# Mutating a minibinder against a TetR regulator domain

The target is the transcriptional regulator TetR C-terminal Firmicutes type domain-containing protein from Loigolactobacillus bifermentans.

Target sequence: MSILLTGDQLFIAFQQELAQQPLTIHTLVSLFFDFYQREAPLFNTLLDNQLTGLLTTSAKACLTQLTAPAQTNRLRYTNSFIAAGLTEVLLEWHTTQVGSLQSVAAAVEQLLQPESK

Starting binder sequence: MRESRLSYRTMERLPRLLVRRIRRYAAAGSRSSPESAAAAFFIILLIFELSRSNPEFRRLFRRELA

The two are predicted to dock like this:
Amino acid sequence: MSILLTGDQLFIAFQQELAQQPLTIHTLVSLFFDFYQREAPLFNTLLDNQLTGLLTTSAKACLTQLTAPAQTNRLRYTNSFIAAGLTEVLLEWHTTQVGSLQSVAAAVEQLLQPESK
Amino acid sequence: MRESRLSYRTMERLPRLLVRRIRRYAAAGSRSSPESAAAAFFIILLIFELSRSNPEFRRLFRRELA
């Protein structure tokens, strides 16, 4: 049995499941910090070994796939900004341990909410 | 970028962690919440990026899956 074929099948199945659920900025921010809580040993390994670039690249890829039907040049740069910002905020919280992770997530969501102009 | 370096301890630990997590998600399938599907999706993308950028990781990951 091919390991690569199994990985591709899982990728497609989870992508299809996510496509059935519209995602908002609130949901994406919550999911990112929920990923940390579910997979803390993995995230901590990456953070402790200065592999935050890998986190940013993976988060950007995830956002790009989740927003693919609406992909535009503006959305591309927004996804990059959000991915890098989420990674850096998580790294800072991991290092300082100041405040709860829930409060950090709320602050990021408030920052990213659109305002009327 | 210094972020391309992997220690030999990380190379030993990371494939095992990723195999255990992806097997758990595979056993549960995609029937759970959108949150679980997003987590599995992120982990698969992480494995893909590591395998592209680090041939030794790809070899170790495939061995651990066997």
């Amino acid at each position: 049995m091919s390991i690569l074929l199994t990985g591709d099948q899982l990728f497609i199945a989870f992508q299809q499941e996510l496509a059935q659920q519209p995602l908002t900025i609130h949901t994406l921010v919550s999911l990112f910090f929920d990923f940390y809580q579910r997979e803390a040993p993995l995230f901590n390994t990456l953070l402790d070994n200065q592999l935050t670039g890998l986190l940013t690249t993976s988060a950007k890829a995830c956002l790009t796939q989740l927003t693919a039907p609406a992909q535009t040049n503006r959305l591309r740069y927004t996804n990059s900004f959000i991915a890098a910002g989420l990674t850096e905020v998580l790294l800072e919280w991991h290092t300082t341990q100041v405040g709860s992770l829930q409060s950090v997530a709320a602050a990021v969501e408030q920052l990213l909410q659109p305002e009327s102009k | 970028m210094r972020e391309s370096r992997l220690s030999y301890r990380t190379m030993e630990r990371l494939p095992r962690l990723l195999v255990r997590r992806i097997r758990r998600y595979a056993a549960a399938g995609s029937r759970s919440s959108p949150e679980s599907a997003a987590a599995a999706f992120f982990i698969i993308l992480l494995i893909f990026e590591l395998s592209r950028s680090n041939p030794e990781f790809r070899r170790l990951f495939r061995r651990e899956l066997a």

Every structure and binding outcome described here comes from computational prediction, with nothing measured.

## L17N, A37K and F41N

What happens when binder residues L17, A37 and F41 all become polar, through L17N, A37K and F41N? Predicted binding is weaker. Neither this mutant nor the starting binder docks reliably, so contacts cannot explain the difference. The starting binder remains the parent sequence, the best so far and the base for the next mutant.

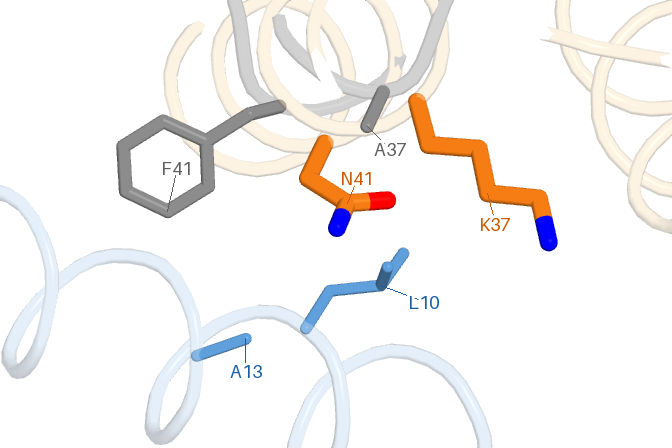
F41N and A37K near target L10 and A13, with the old binder laid onto the new pose, old side chains gray, new ones orange and target residues blue. Throughout, dashed lines are the polar contacts of just the one model drawn; some don't hold up in repeat predictions, and the text doesn't count them.

## R21F, A37N and E49Q

How does the binder respond to R21F in helix 1, with A37N and E49Q in helix 2? Computed binding goes up sharply, and a well-defined complex appears. Binder F21 lies against target F35 and E39, and N37 meets target L18. Q49 rests on target L54 and T57, hydrogen bonding to the L54 backbone and to S58.

An aromatic ring plausibly suits target F35, and an amide can donate hydrogen bonds where glutamate cannot, but no single mutation can take the credit. All three enter the parent sequence.

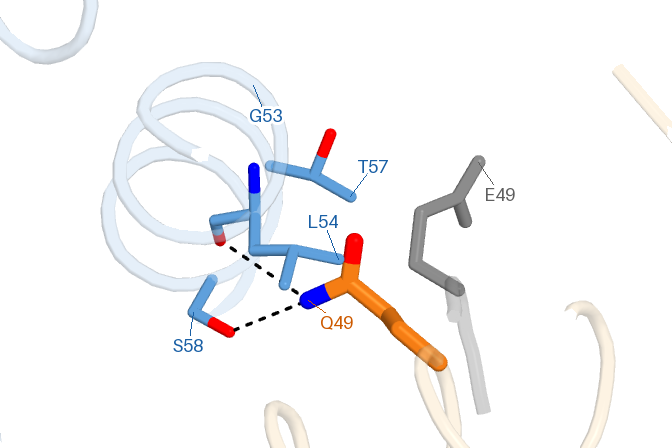
E49Q with target G53, L54, T57 and S58.

## T10V, L18Q and E35A

What do T10V and L18Q in helix 1 do alongside E35A in helix 2? Predicted binding is much weaker, and the docking becomes uncertain. In the parent sequence, T10 hydrogen bonds to target N49, L18 touches target L42, and E35 touches target L31. Putting polar glutamine against a leucine may be costly, though the three effects are not separated here. The mutant is dropped.

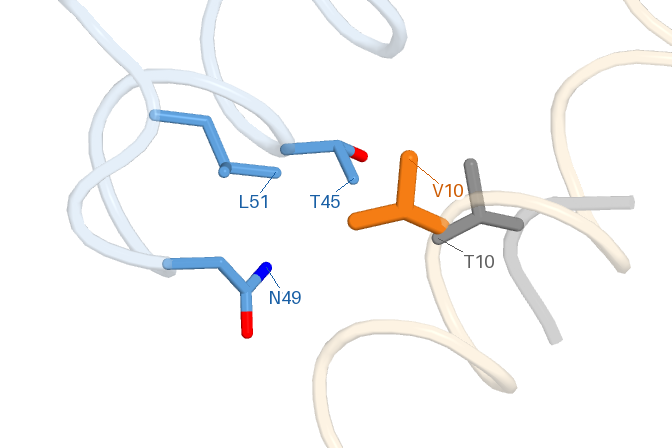
T10V with target T45, N49 and L51.

## F21Y

Does one added hydroxyl, F21Y, matter? Computed binding goes down. The binder's ring keeps target E39 but trades F35 for L42. Elsewhere, binder I22 and S30 gain contacts, while F42 loses target F32. The hydroxyl may shift the ring away from a favorable aromatic partner. F21 stays.

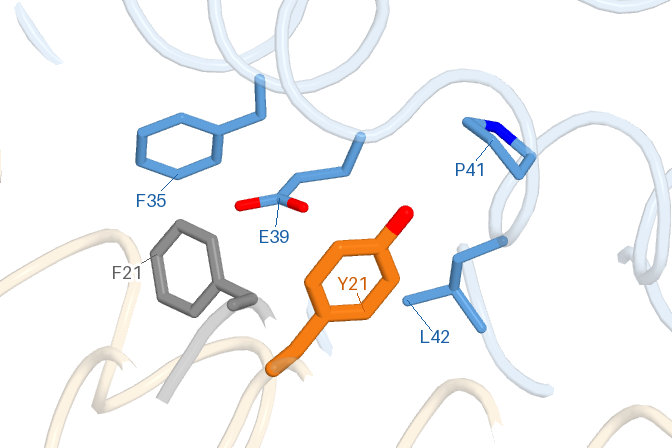
F21Y with target F35, E39, P41 and L42.

## F48R

What follows when F48R puts a positive charge in helix 2? Predicted binding is stronger. Binder F48 sits against target G7 and D8, offering a nonpolar ring to an acid. Arginine keeps G7, reaches F11 and forms a salt bridge with D8, which looks like the better chemical match. Binder R52 also pairs with D8, and F61 meets target L10. R48 joins the parent sequence.

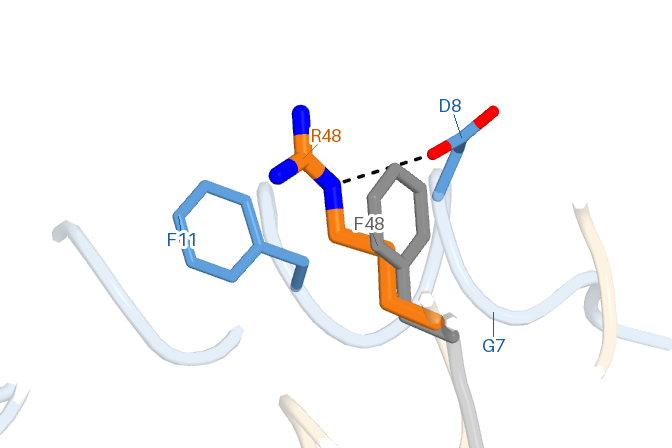
F48R with target G7, D8 and F11.

## L46K

And a positive charge two residues earlier, L46K? Computed binding falls steeply, leaving no dependable docked arrangement. Binder L46 nestles among the target's L46, L54, L55 and S58, with a backbone hydrogen bond to S58. Lysine would probably bury an unpaired charge among those leucines. The leucine is retained.

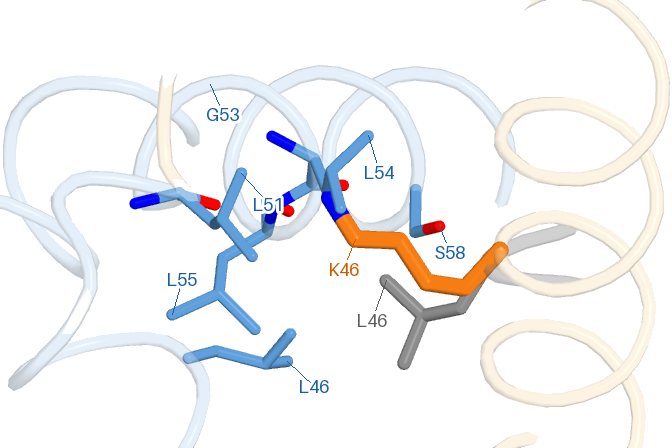
L46K laid onto the earlier design's pose, with target L46, L54, L55 and S58.

## L14W, R31A and R62S

How does the binder fare with L14W in helix 1, R31A in a loop and R62S in helix 3? Predicted binding is far weaker, and its placement is no longer clear. In the parent sequence, L14 touches target L46, R62 touches target L4, and R31 has no consistent partner. Tryptophan may be too bulky for its site, but the other mutations could contribute. None is kept.

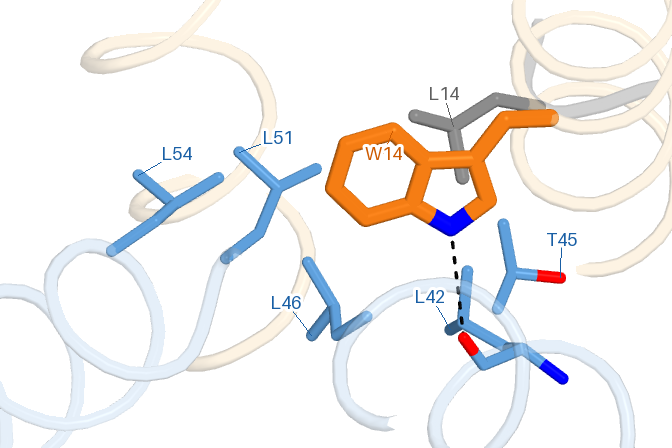
L14W with target L42, T45, L46, L51 and L54.

## F61N

What comes of F61N, a small amide replacing a ring in helix 3? Computed binding goes down a long way. Binder F61 touches target L10, whereas asparagine finds no lasting partner. Binder Y25 also loses target F14, and F42 and L46 lose their backbone hydrogen bonds to target S58. Such scattered losses suggest that F61 helps hold the binder's helices in place, beyond its own contact. It stays.

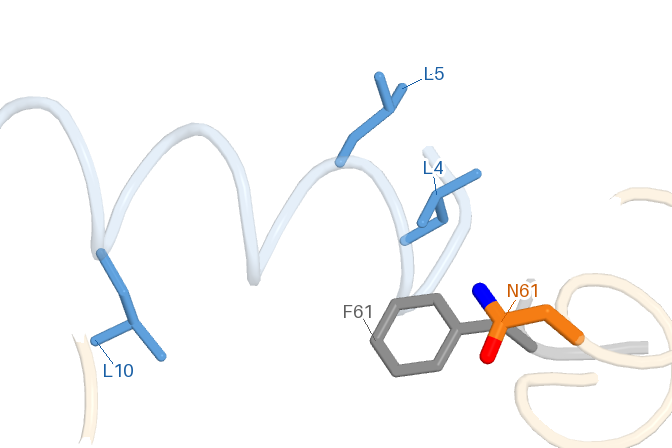
F61N with target L4, L5 and L10.

## L17E

What does an acid do in helix 1, as L17E? Predicted binding becomes much weaker. Binder L17 covers target P41 and L42. Glutamate gives up those contacts and sits near target E39, so repulsion likely adds to the loss of nonpolar contact. The links from binder R52 to target D8 and from F61 to target L10 also vanish. The parent sequence stands.

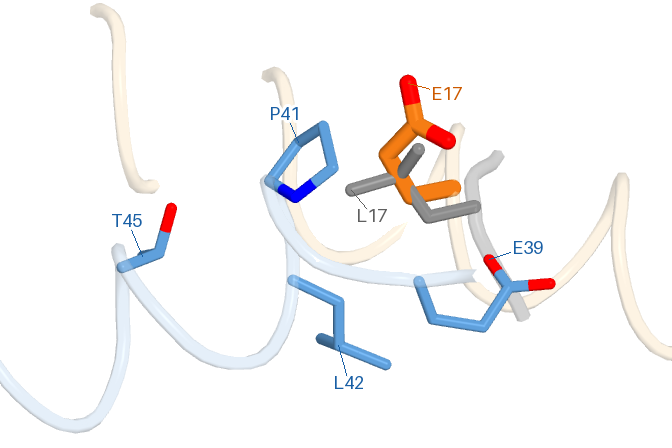
L17E with target E39, P41, L42 and T45.

## F41L, R52N and R62W

Where do F41L and R52N in helix 2, with R62W in helix 3, leave the binder? Computed binding is about unchanged. At binder position 41, leucine keeps target L18, C62, Q65 and L66 but misses F11 and F14. N52 only grazes target D8, ending that salt bridge, and W62 trades target L4 for a light brush with G7 and L10.

Other contacts slip too, including binder F61 with target L10, so the contacts do not explain the level result. The mutations are not adopted.

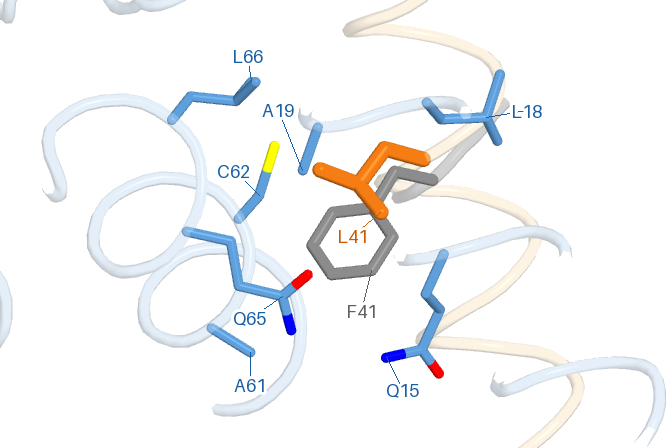
F41L with target L18, C62, Q65 and L66.

## R24Y

What is the effect of R24Y in helix 1? Predicted binding is weaker by a wide margin. Binder R24 forms a salt bridge with target E39, while tyrosine holds no stable contact. Binder S7 and S30 gain partners, but Y25 and F41 lose target F14, and P34 loses target L23. The charge pair probably helps position this helix, and R24 remains.

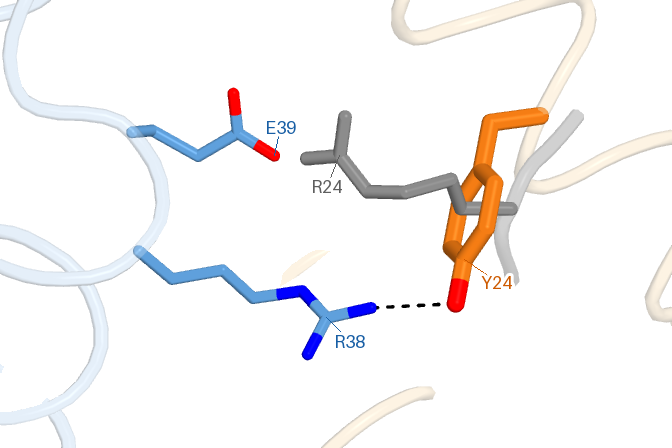
R24Y with target R38 and E39.

## F21D, R24G and I43Y

What happens with F21D and R24G in helix 1, plus I43Y in helix 2? Computed binding drops heavily, and the binder has no convincing position. In the parent sequence, F21 and I43 both touch target F35, while F21 and R24 engage target E39. Removing the ring and the salt bridge while adding an acid near E39 could all hurt, in unknown shares. The mutant is set aside.

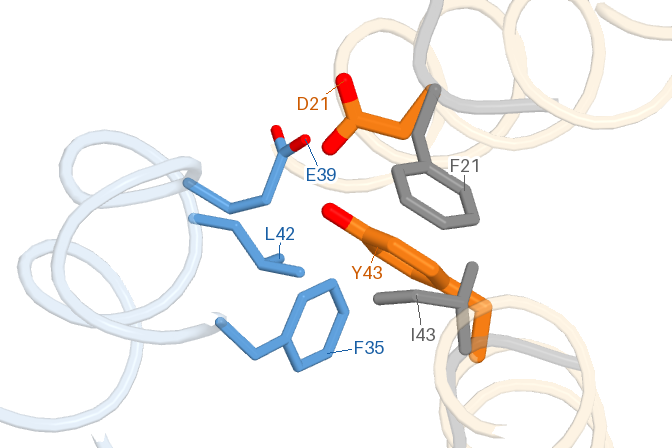
I43Y and F21D with target F35, E39 and L42.

## T10V, E35A and L45G

How do T10V and E35A behave when combined with L45G in helix 2? Predicted binding is stronger. Binder V10 stays against target N49 without threonine's hydrogen bond, and A35 still touches target L31. L45 contacts target F11, S58 and A61, whereas glycine merely skims S58. Binder R52 and F61 also let go of target D8 and L10.

These losses do not explain a gain. The result does cast suspicion on L18Q in the earlier mutant sharing T10V and E35A, although that parent sequence lacked R48. All three mutations are carried forward.

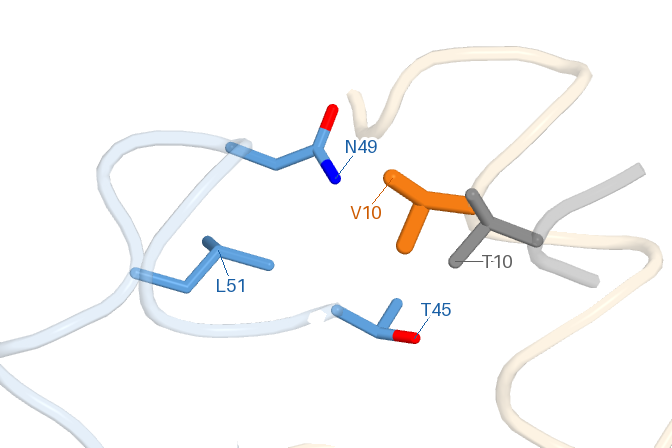
T10V with target T45, N49 and L51.

## V10T

What does reversing just one of them, V10T, do? Computed binding goes down. Threonine regains the hydrogen bond to target N49, and binder L14 picks up target T45, but F41 loses target L66 and I44 loses target F14. This isolates valine as helpful in this sequence, perhaps because a nonpolar side chain lets the rest of the binder sit better. V10 stays.

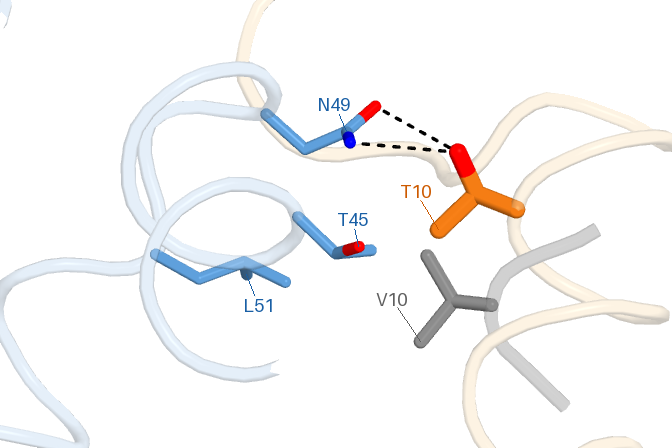
V10T with target T45, N49 and L51.

## S7D, V10H and Y25W

What results from S7D in a loop, with V10H and Y25W in helix 1? Predicted binding is weaker. Binder D7 loses serine's faint contact with target N49, H10 hydrogen bonds to N49, and W25 touches target F14 as tyrosine does. Binder R13 gains a hydrogen bond to target T45, and R52 pairs with target D8 again. The added polar contacts bring no net benefit, and the cause cannot be assigned. The parent sequence is unchanged.

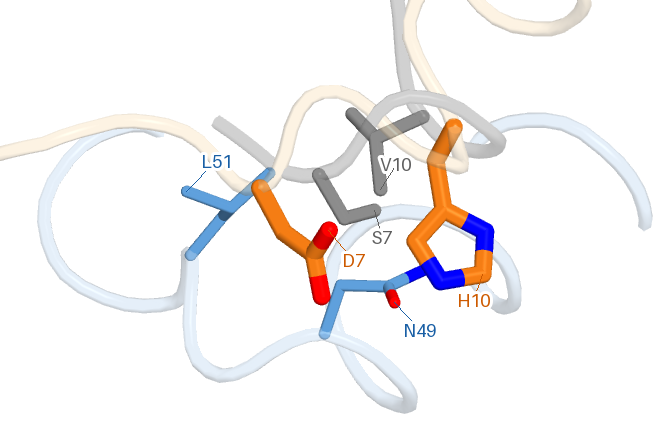
V10H and S7D with target N49 and L51.

## V10K

And lysine at that binder position, V10K? Computed binding goes down greatly. Like valine, lysine touches target N49, but it gains no salt bridge. Binder L14 adds target T45, while F41 loses target L66. These small shifts hardly explain so large a drop, though it fits a preference for a compact nonpolar residue here. Valine is kept.

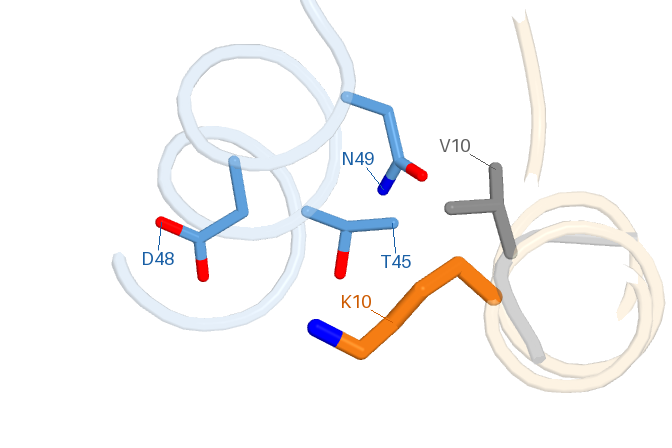
V10K with target T45, D48 and N49, with the old binder laid onto the new pose.

## What the target wants from a binder

The best design carries T10V, R21F, E35A, A37N, L45G, F48R and E49Q. Its predicted binding is far stronger than the starting binder's, with a confidently modelled interface.

Final binder sequence: MRESRLSYRVMERLPRLLVRFIRRYAAAGSRSSPASNAAAFFIIGLIRQLSRSNPEFRRLFRRELA

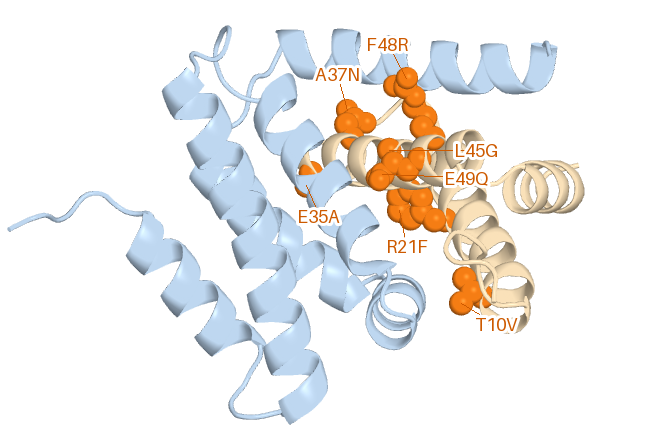
The whole final complex, with the target pale blue, the binder pale orange and side chains that differ from the start as orange spheres.

The predictions favor a nonpolar center on binder helix 2. F41 reaches target F11, L18, C62 and L66, and F42 meets target F32, F35, F43 and L55. I44 covers target L10, F11 and F14, and L46 sits against target L46 and L54. Binder positions 42 and 44 are never mutated, and position 41 accepts leucine in one combination.

On helix 1, they favor leucines at 14, 17 and 18 facing target P41, L42 and L46, phenylalanine at 21 beside target F35, and valine at 10. F61 in helix 3 seems to have a supporting role.

The favored polar residues have matching partners: binder R24 with target E39, R48 with target D8, and Q49 with target S58 and the L54 backbone, though Q49 is never tested alone.

The predictions argue against charge at binder positions 10, 17 and 46, tyrosine at 21 or 24, asparagine at 61, and giving up V10 for a hydrogen bond to target N49.